Nanobody mutations against a nuclear transport factor 2 family protein

The target was a nuclear transport factor 2 family protein from Pseudoalteromonas.

Target sequence: MTEQERGASQVVDKLILAYNDRNIEAFLDLYAEDVAFYMYPQTLMFTGKKKLIERYGLMFKKTKCLKSTSLKRIIHGNIVIDHESSQVCFNDAGKVDKYSEFVTSYQIDDGKIRKVVFFK

Starting nanobody, numbered sequentially along the chain: QVQLVESGGGLVQPGRSLRLSCAASGYLLRAFETAWYRQAPGKQRELVASIFFNGFTDYADSVKGRFTISRDNGKNTVYLQMNSLKPEDTAVYYCNVDDGKYWGQGTQVTVSS

Here is the predicted structure of the unmutated complex.
Amino acid sequence: MTEQERGASQVVDKLILAYNDRNIEAFLDLYAEDVAFYMYPQTLMFTGKKKLIERYGLMFKKTKCLKSTSLKRIIHGNIVIDHESSQVCFNDAGKVDKYSEFVTSYQIDDGKIRKVVFFK
Amino acid sequence: QVQLVESGGGLVQPGRSLRLSCAASGYLLRAFETAWYRQAPGKQRELVASIFFNGFTDYADSVKGRFTISRDNGKNTVYLQMNSLKPEDTAVYYCNVDDGKYWGQGTQVTVSS
Repeated sequence: MTEQERGASQVVDKLILAYNDRNIEAFLDLYAEDVAFYMYPQTLMFTGKKKLIERYGLMFKKTKCLKSTSLKRIIHGNIVIDHESSQVCFNDAGKVDKYSEFVTSYQIDDGKIRKVVFFK
Repeated sequence: QVQLVESGGGLVQPGRSLRLSCAASGYLLRAFETAWYRQAPGKQRELVASIFFNGFTDYADSVKGRFTISRDNGKNTVYLQMNSLKPEDTAVYYCNVDDGKYWGQGTQVTVSS
């Protein structure tokens, strides 16, 4: 695993930690200003940190727990593909209300996430 | 061409339930925020419930615990399950996609004793 690949993987690790901590400042700091989010194969969802705040800010504020866990990871160059599980608590931090799994790819440029693609 | 078709409205007694549907064509709902808004006569339109691309849901305080928003990605349809309906829930309900970009024509919900 190259130094570039190790760095890219570490960015995604920090992203999971910031998400799980519901730390919006730390979460946003991991993204490039012009970050683009896509739904596979090519649907552009939004661009830029302002939209990122709008999409994630309310969830971080109103949920009682978020727990994303990397189950499997592929790392190649500046690309990280993560198979993740997710748990969300709506009203009680001790009671998980929603379980899900998904695959997401991240393109890491200069230590920041520049493109995200959601798969199933 | 994007079309949003709401259905499931009607006249019901207080305490009863209704399920609204918003079926979309020409737009992939799972990629964007979908929201239900409602507008009573003489009132401003208000947000009722939202479902985000990542599955997170949010509700107005007046409907929390009674209404549930959900999405069926295979049918490209968003639902609003409305339980324990009250007269103050009477309104035209609108489906909105992508932060106000697309609106349905609305479906009337009337809750009357």

Nothing was measured at the bench; all structures and all effects on binding were computed.

Design 1 carried F53L in the nanobody's CDR2 and was predicted to bind more weakly than the starting sequence. The phenylalanine had rested against target M45, Y56 and F118, and the leucine variant could not be placed on the target with confidence. Leucine is hydrophobic too, but it is smaller and has no flat ring, so it may have fitted this patch less well.

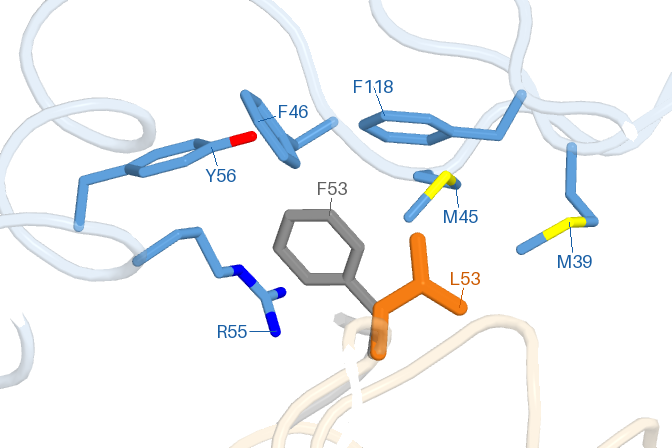
F53L laid onto the earlier design's pose near target M45, Y56 and F118, with the old side chain gray, the new one orange and target residues blue. Each close-up shows one of several predicted models, with close polar atoms joined by dashes; the text counts only contacts that most of the models share.

Design 2, R30K in CDR1, left predicted binding about the same. The arginine had lain against target M39, whereas the lysine made a hydrogen bond to the backbone of target K120. Both side chains are long, flexible and positive, and the exchange apparently traded one modest contact for another. The starting sequence remained the running best.

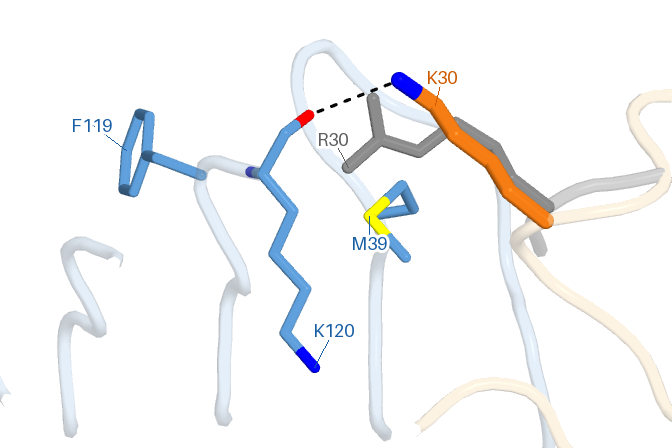
R30K beside target M39, F119 and K120.

With D58Y in CDR2, design 3 was predicted to bind more weakly. The aspartate had sat against target K62 and formed a salt bridge with it. No reliable pose emerged for the tyrosine variant, so the loss of the negative charge was a plausible cause, though it could not be separated from the added bulk.

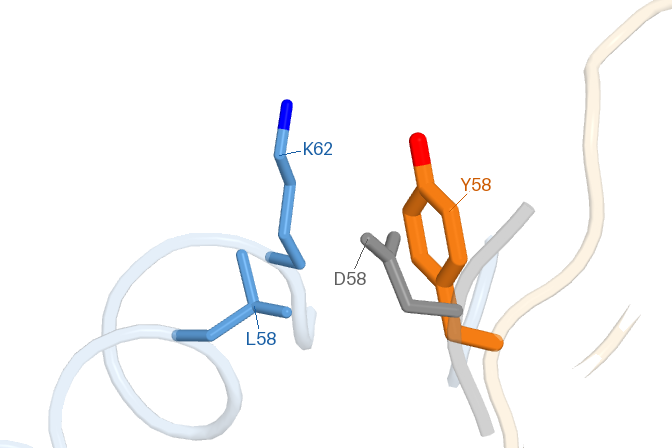
D58Y with target L58 and K62.

Design 4 introduced F32M in CDR1, and the prediction was for weaker binding. The ring had covered target T43 and M45, both on a strand, while the methionine variant's placement was uncertain. A flexible chain may have been a poor substitute for a broad, rigid ring on that surface, despite being similarly nonpolar.

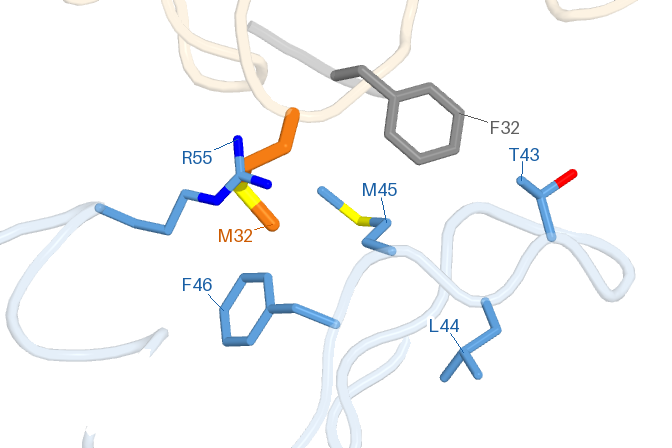
F32M overlaid on the earlier design's pose, near target T43, L44 and M45.

Design 5 returned to CDR2 with F53V and was predicted to bind more weakly. It gave no dependable pose to compare with the phenylalanine's contacts at target M45, Y56 and F118. A short, branched valine probably could not span that patch, and it offered no polar interaction in exchange.

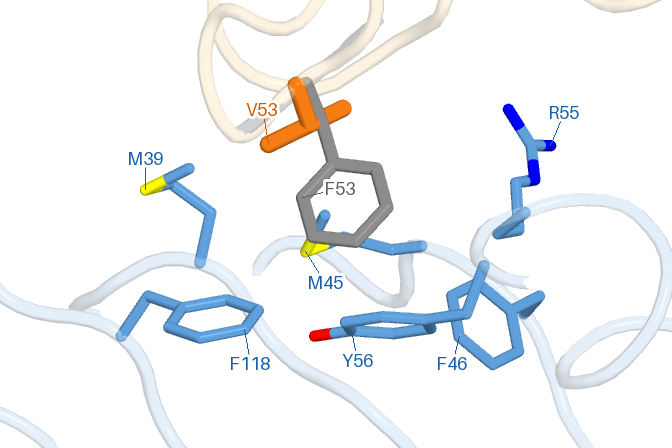
F53V set on the earlier design's pose, among target M45, R55, Y56 and F118.

A31L, in CDR1, gave design 6 weaker predicted binding. The alanine's methyl group had been tucked against target M39. The leucine variant could not be positioned reliably, but one reading was that this close approach left little room for a larger side chain. The starting sequence was still the running best.

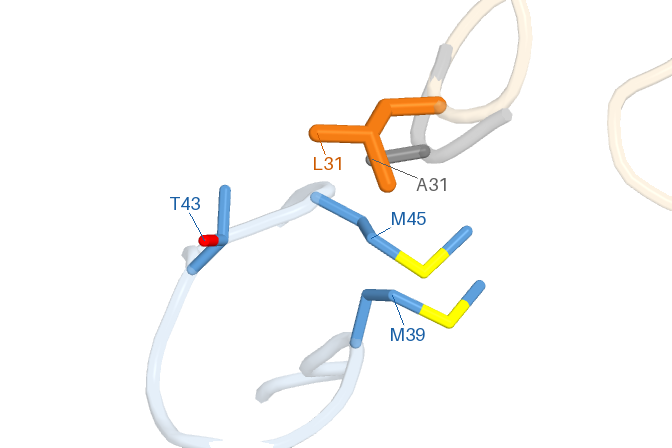
A31L next to target M39, T43 and M45.

Design 7 carried G55E in CDR2 and was predicted to bind more tightly. The glycine had only grazed K98, on a target strand. Glutamate lay along that lysine and formed a salt bridge with it. The gain probably came from putting a side chain where there had been none, with methylene groups to meet the lysine's stem and a carboxylate to meet its charge. The G55E design became the running best.

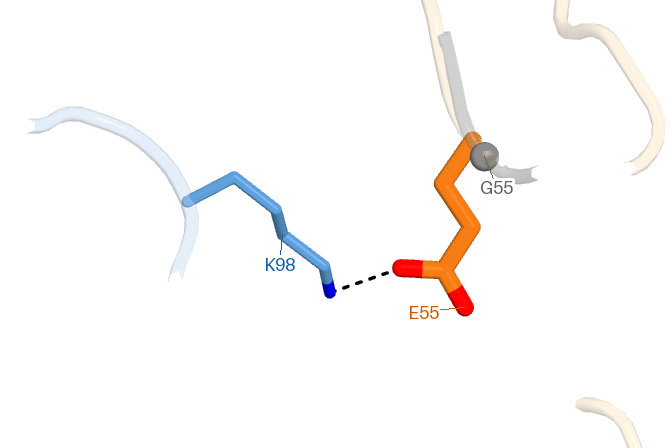
G55E and target K98.

Design 8 added R30F in CDR1 and was predicted to bind much more weakly than G55E alone. In the running best, the arginine made only glancing contact with target M39, Y40 and K120, and the variant had no trustworthy pose. Such light contacts did not explain so large a loss. Since lysine had been tolerated, the position may have favored a flexible, positive side chain.

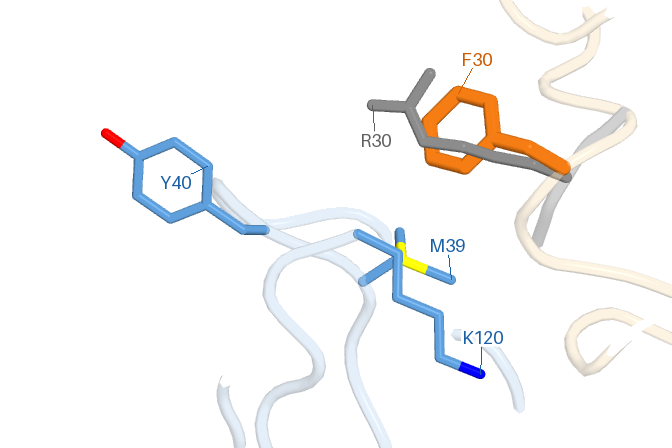
R30F superimposed on the earlier design's pose, with target M39, Y40 and K120.

For design 9, F53D in CDR2, predicted binding was much weaker. The phenylalanine had been in contact with target M45, R55, Y56 and F118, and the aspartate variant could not be placed with any confidence. In this sequence the loop seemed to depend on the ring's packing, which a small, charged side chain could not supply.

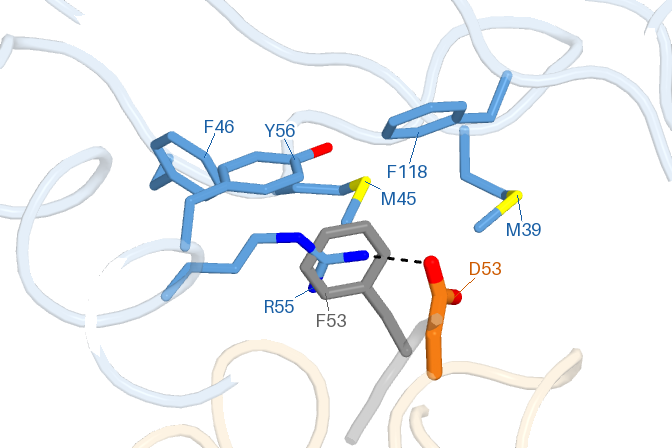
F53D among target M45, R55, Y56 and F118.

Design 10 put F32W into CDR1 and was predicted to bind more weakly. The phenylalanine had still been lying on target T43 and M45; where the tryptophan would sit was unresolved. Taken with F32M, this suggested that neither hydrophobicity nor aromaticity was enough, and that the site suited the size and shape of a phenyl ring.

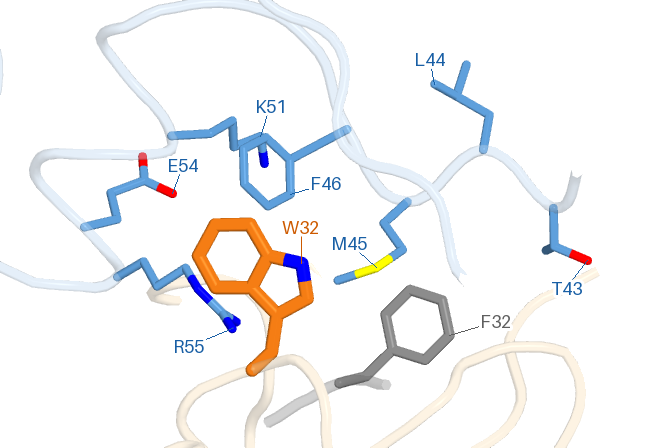
F32W near target T43, M45, K51 and R55.

Weaker binding was predicted for design 11, which carried L28I in CDR1. The leucine had just brushed target M39 and T43, while the isoleucine settled more fully against T43. That closer contact did not account for the result. Branching nearer the backbone might have disturbed the loop, but this was conjecture.

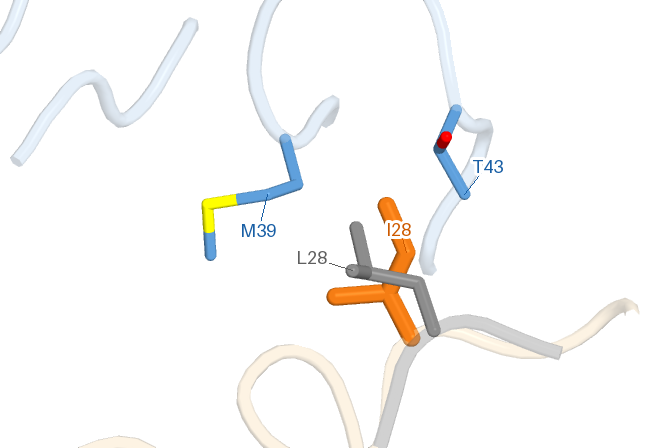
L28I beside target M39 and T43.

Design 12, with A31I in CDR1, was predicted to bind far more weakly. The alanine had fitted against target M39, and the isoleucine variant yielded no credible arrangement. Both larger residues tried here had now lost ground, which supported the idea of a tight space. Isoleucine's bulk next to the backbone may have been especially hard to accommodate.

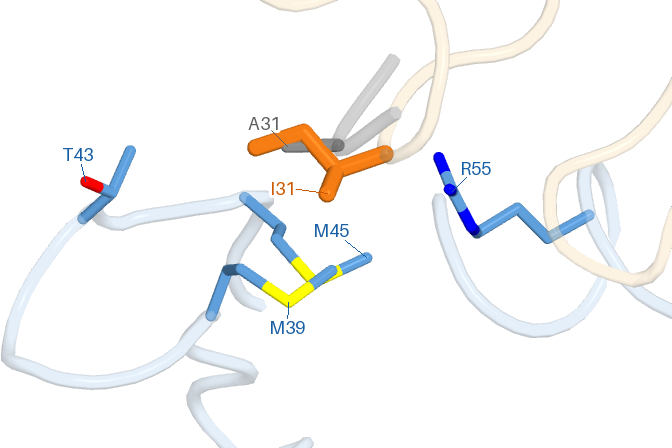
A31I with target M39, T43, M45 and R55.

Design 13 repeated F53V, this time alongside G55E, and was predicted to bind much more weakly. Again no reliable pose showed what replaced the ring's contacts with target M45, R55, Y56 and F118. The salt bridge at binder E55 evidently did not make up for the smaller side chain. G55E alone remained the running best.

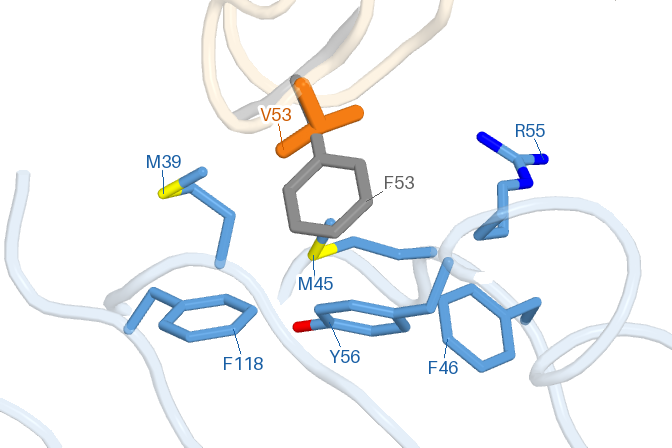
F53V mapped onto the earlier design's pose, near target M45, R55, Y56 and F118.

With N54W in CDR2, design 14 was predicted to bind more tightly. The asparagine had scarcely reached target Y56 and M59, whereas the tryptophan packed against L58 and M59 on a target helix. A broad indole ring suits such nonpolar side chains, which probably explained the gain.

Neighboring contacts changed as well. Binder F53 left target F118 and picked up M59, binder F56 lost its contacts with target L58 and M59, and binder L28 closed in on target M39. The tryptophan thus appeared to take over the stretch of helix that F56 had covered. The running best now held G55E and N54W.

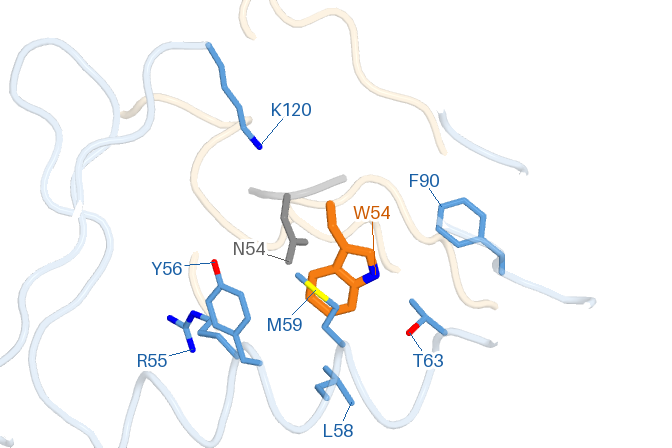
N54W among target Y56, L58, M59 and F90.

Design 15 introduced F53I in CDR2, and predicted binding fell sharply. The phenylalanine had touched target M45, R55, Y56 and M59, of which isoleucine kept only M45. Binder W54 gained contact with target R55 and Y56 but gave up L58. As with leucine and valine, a smaller aliphatic residue seemed to surrender packing without adding another kind of interaction.

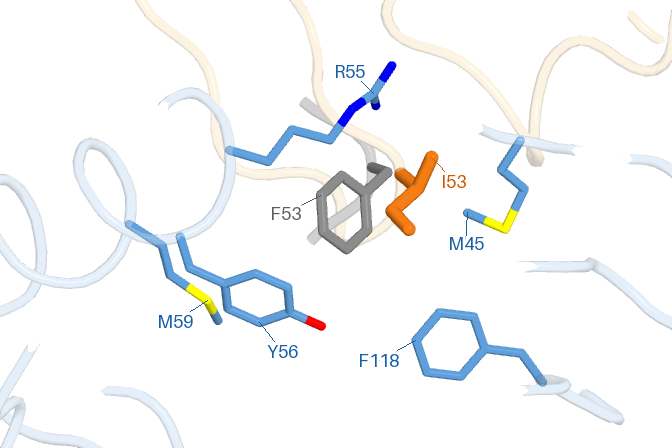
F53I with target M45, R55, Y56 and M59.

E55Q, in CDR2, left design 16 predicted to bind more weakly. Glutamine still lay against target K98, as glutamate had, but the salt bridge was gone. The two residues are nearly the same shape, so the comparison suggested that charge was what made a polar side chain of this length useful here.

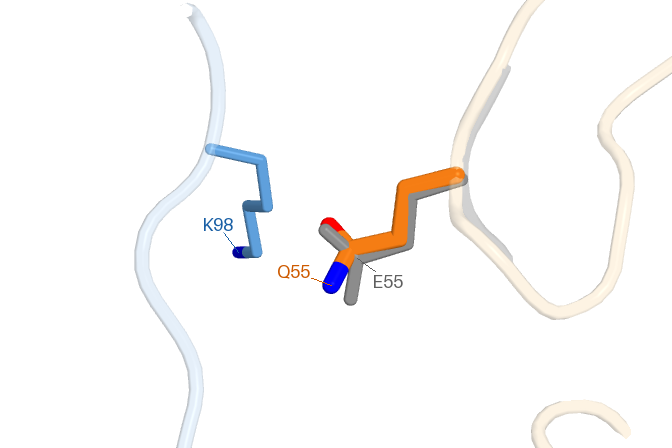
E55Q beside target K98.

Design 17 carried E55I at the same position and was predicted to bind about as tightly as the running best. Isoleucine lost the salt bridge but packed against target V88 as well as K98, and the nanobody shifted on the target. Binder F52 gained contact with target R55, and binder F53 with target F46 and F118. Meanwhile binder L28 came away from target M39, and binder W54 from target L58 and M59.

Nonpolar packing in a different pose may have offset those losses, so a negative charge was apparently not the only way to use this position. With no net gain, the running best kept E55.

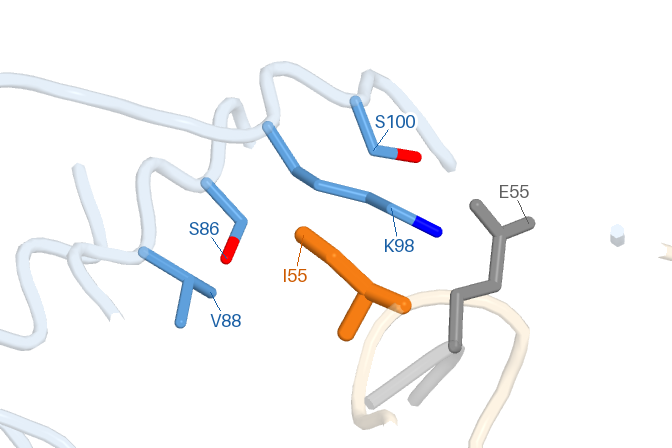
E55I near target S86, V88, K98 and S100.

Design 18 placed F53D in the CDR2 that already held N54W and G55E, and it was predicted to bind more tightly. The phenylalanine had packed against target M45, R55, Y56 and M59. Aspartate retained the contact with M45 and formed a salt bridge with R55, and the mutation was kept.

The same mutation had greatly weakened predicted binding in design 9, and the two sequences differed only by N54W. A reasonable inference was that the tryptophan supplied the hydrophobic anchoring the loop had previously drawn from F53, freeing that position to pair with the target's arginine. Isoleucine could not form such a pair, consistent with its poor result even with W54 present.

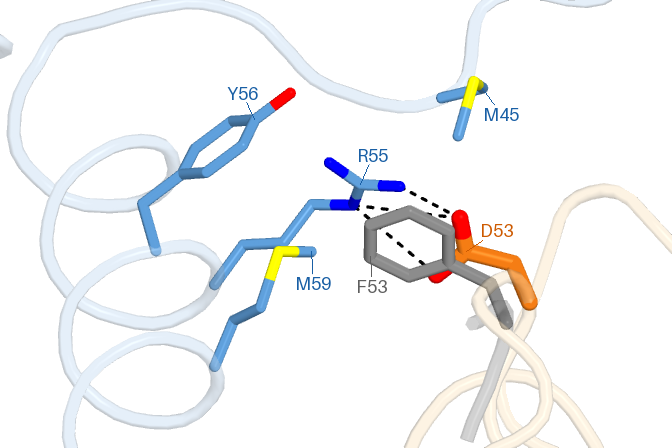
F53D with target M45, R55, Y56 and M59.

Design 18 was the best overall, carrying F53D, N54W and G55E. It was predicted to bind much more tightly than the starting nanobody, although confidence in its modelled interface was only moderate.

Final sequence: QVQLVESGGGLVQPGRSLRLSCAASGYLLRAFETAWYRQAPGKQRELVASIFDWEFTDYADSVKGRFTISRDNGKNTVYLQMNSLKPEDTAVYYCNVDDGKYWGQGTQVTVSS

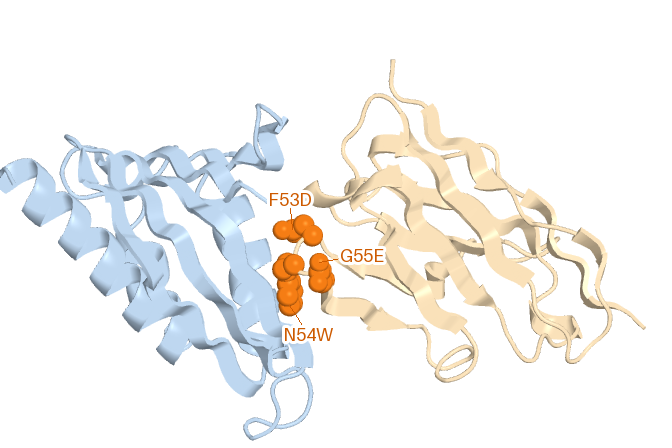
The whole final complex, with the target pale blue, the binder pale orange and the side chains of F53D, N54W and G55E as orange spheres.

Against this target, the predictions favored a CDR2 with a large aromatic residue flanked by acidic ones. In the final model, binder W54 lay against target R55, L58, M59 and F90, while binder D53 paired with target R55 and binder E55 with target K98. Around them, binder F52 met target L58, and binder F56 met target K62 and F90. Aspartate was favored at binder position 53 only with W54 beside it; otherwise phenylalanine did best among the residues tried. At binder position 55, isoleucine was a comparable alternative to glutamate, with a shifted pose.

In CDR1, the predictions favored keeping the starting residues: L28 against target M39 and T43, a small A31 against target M39, and the phenyl ring of F32 over target T43 and M45. Binder position 30 accepted arginine or lysine, each of which could hydrogen bond to the backbone of target K120.

The binder changes they disfavored were isoleucine at 28, phenylalanine at 30, larger aliphatic residues at 31, methionine or tryptophan at 32, aliphatic residues at 53 and glutamine in place of E55. Tyrosine at 58 was also disfavored in the starting sequence, although the salt bridge from D58 was not among the final design's main contacts.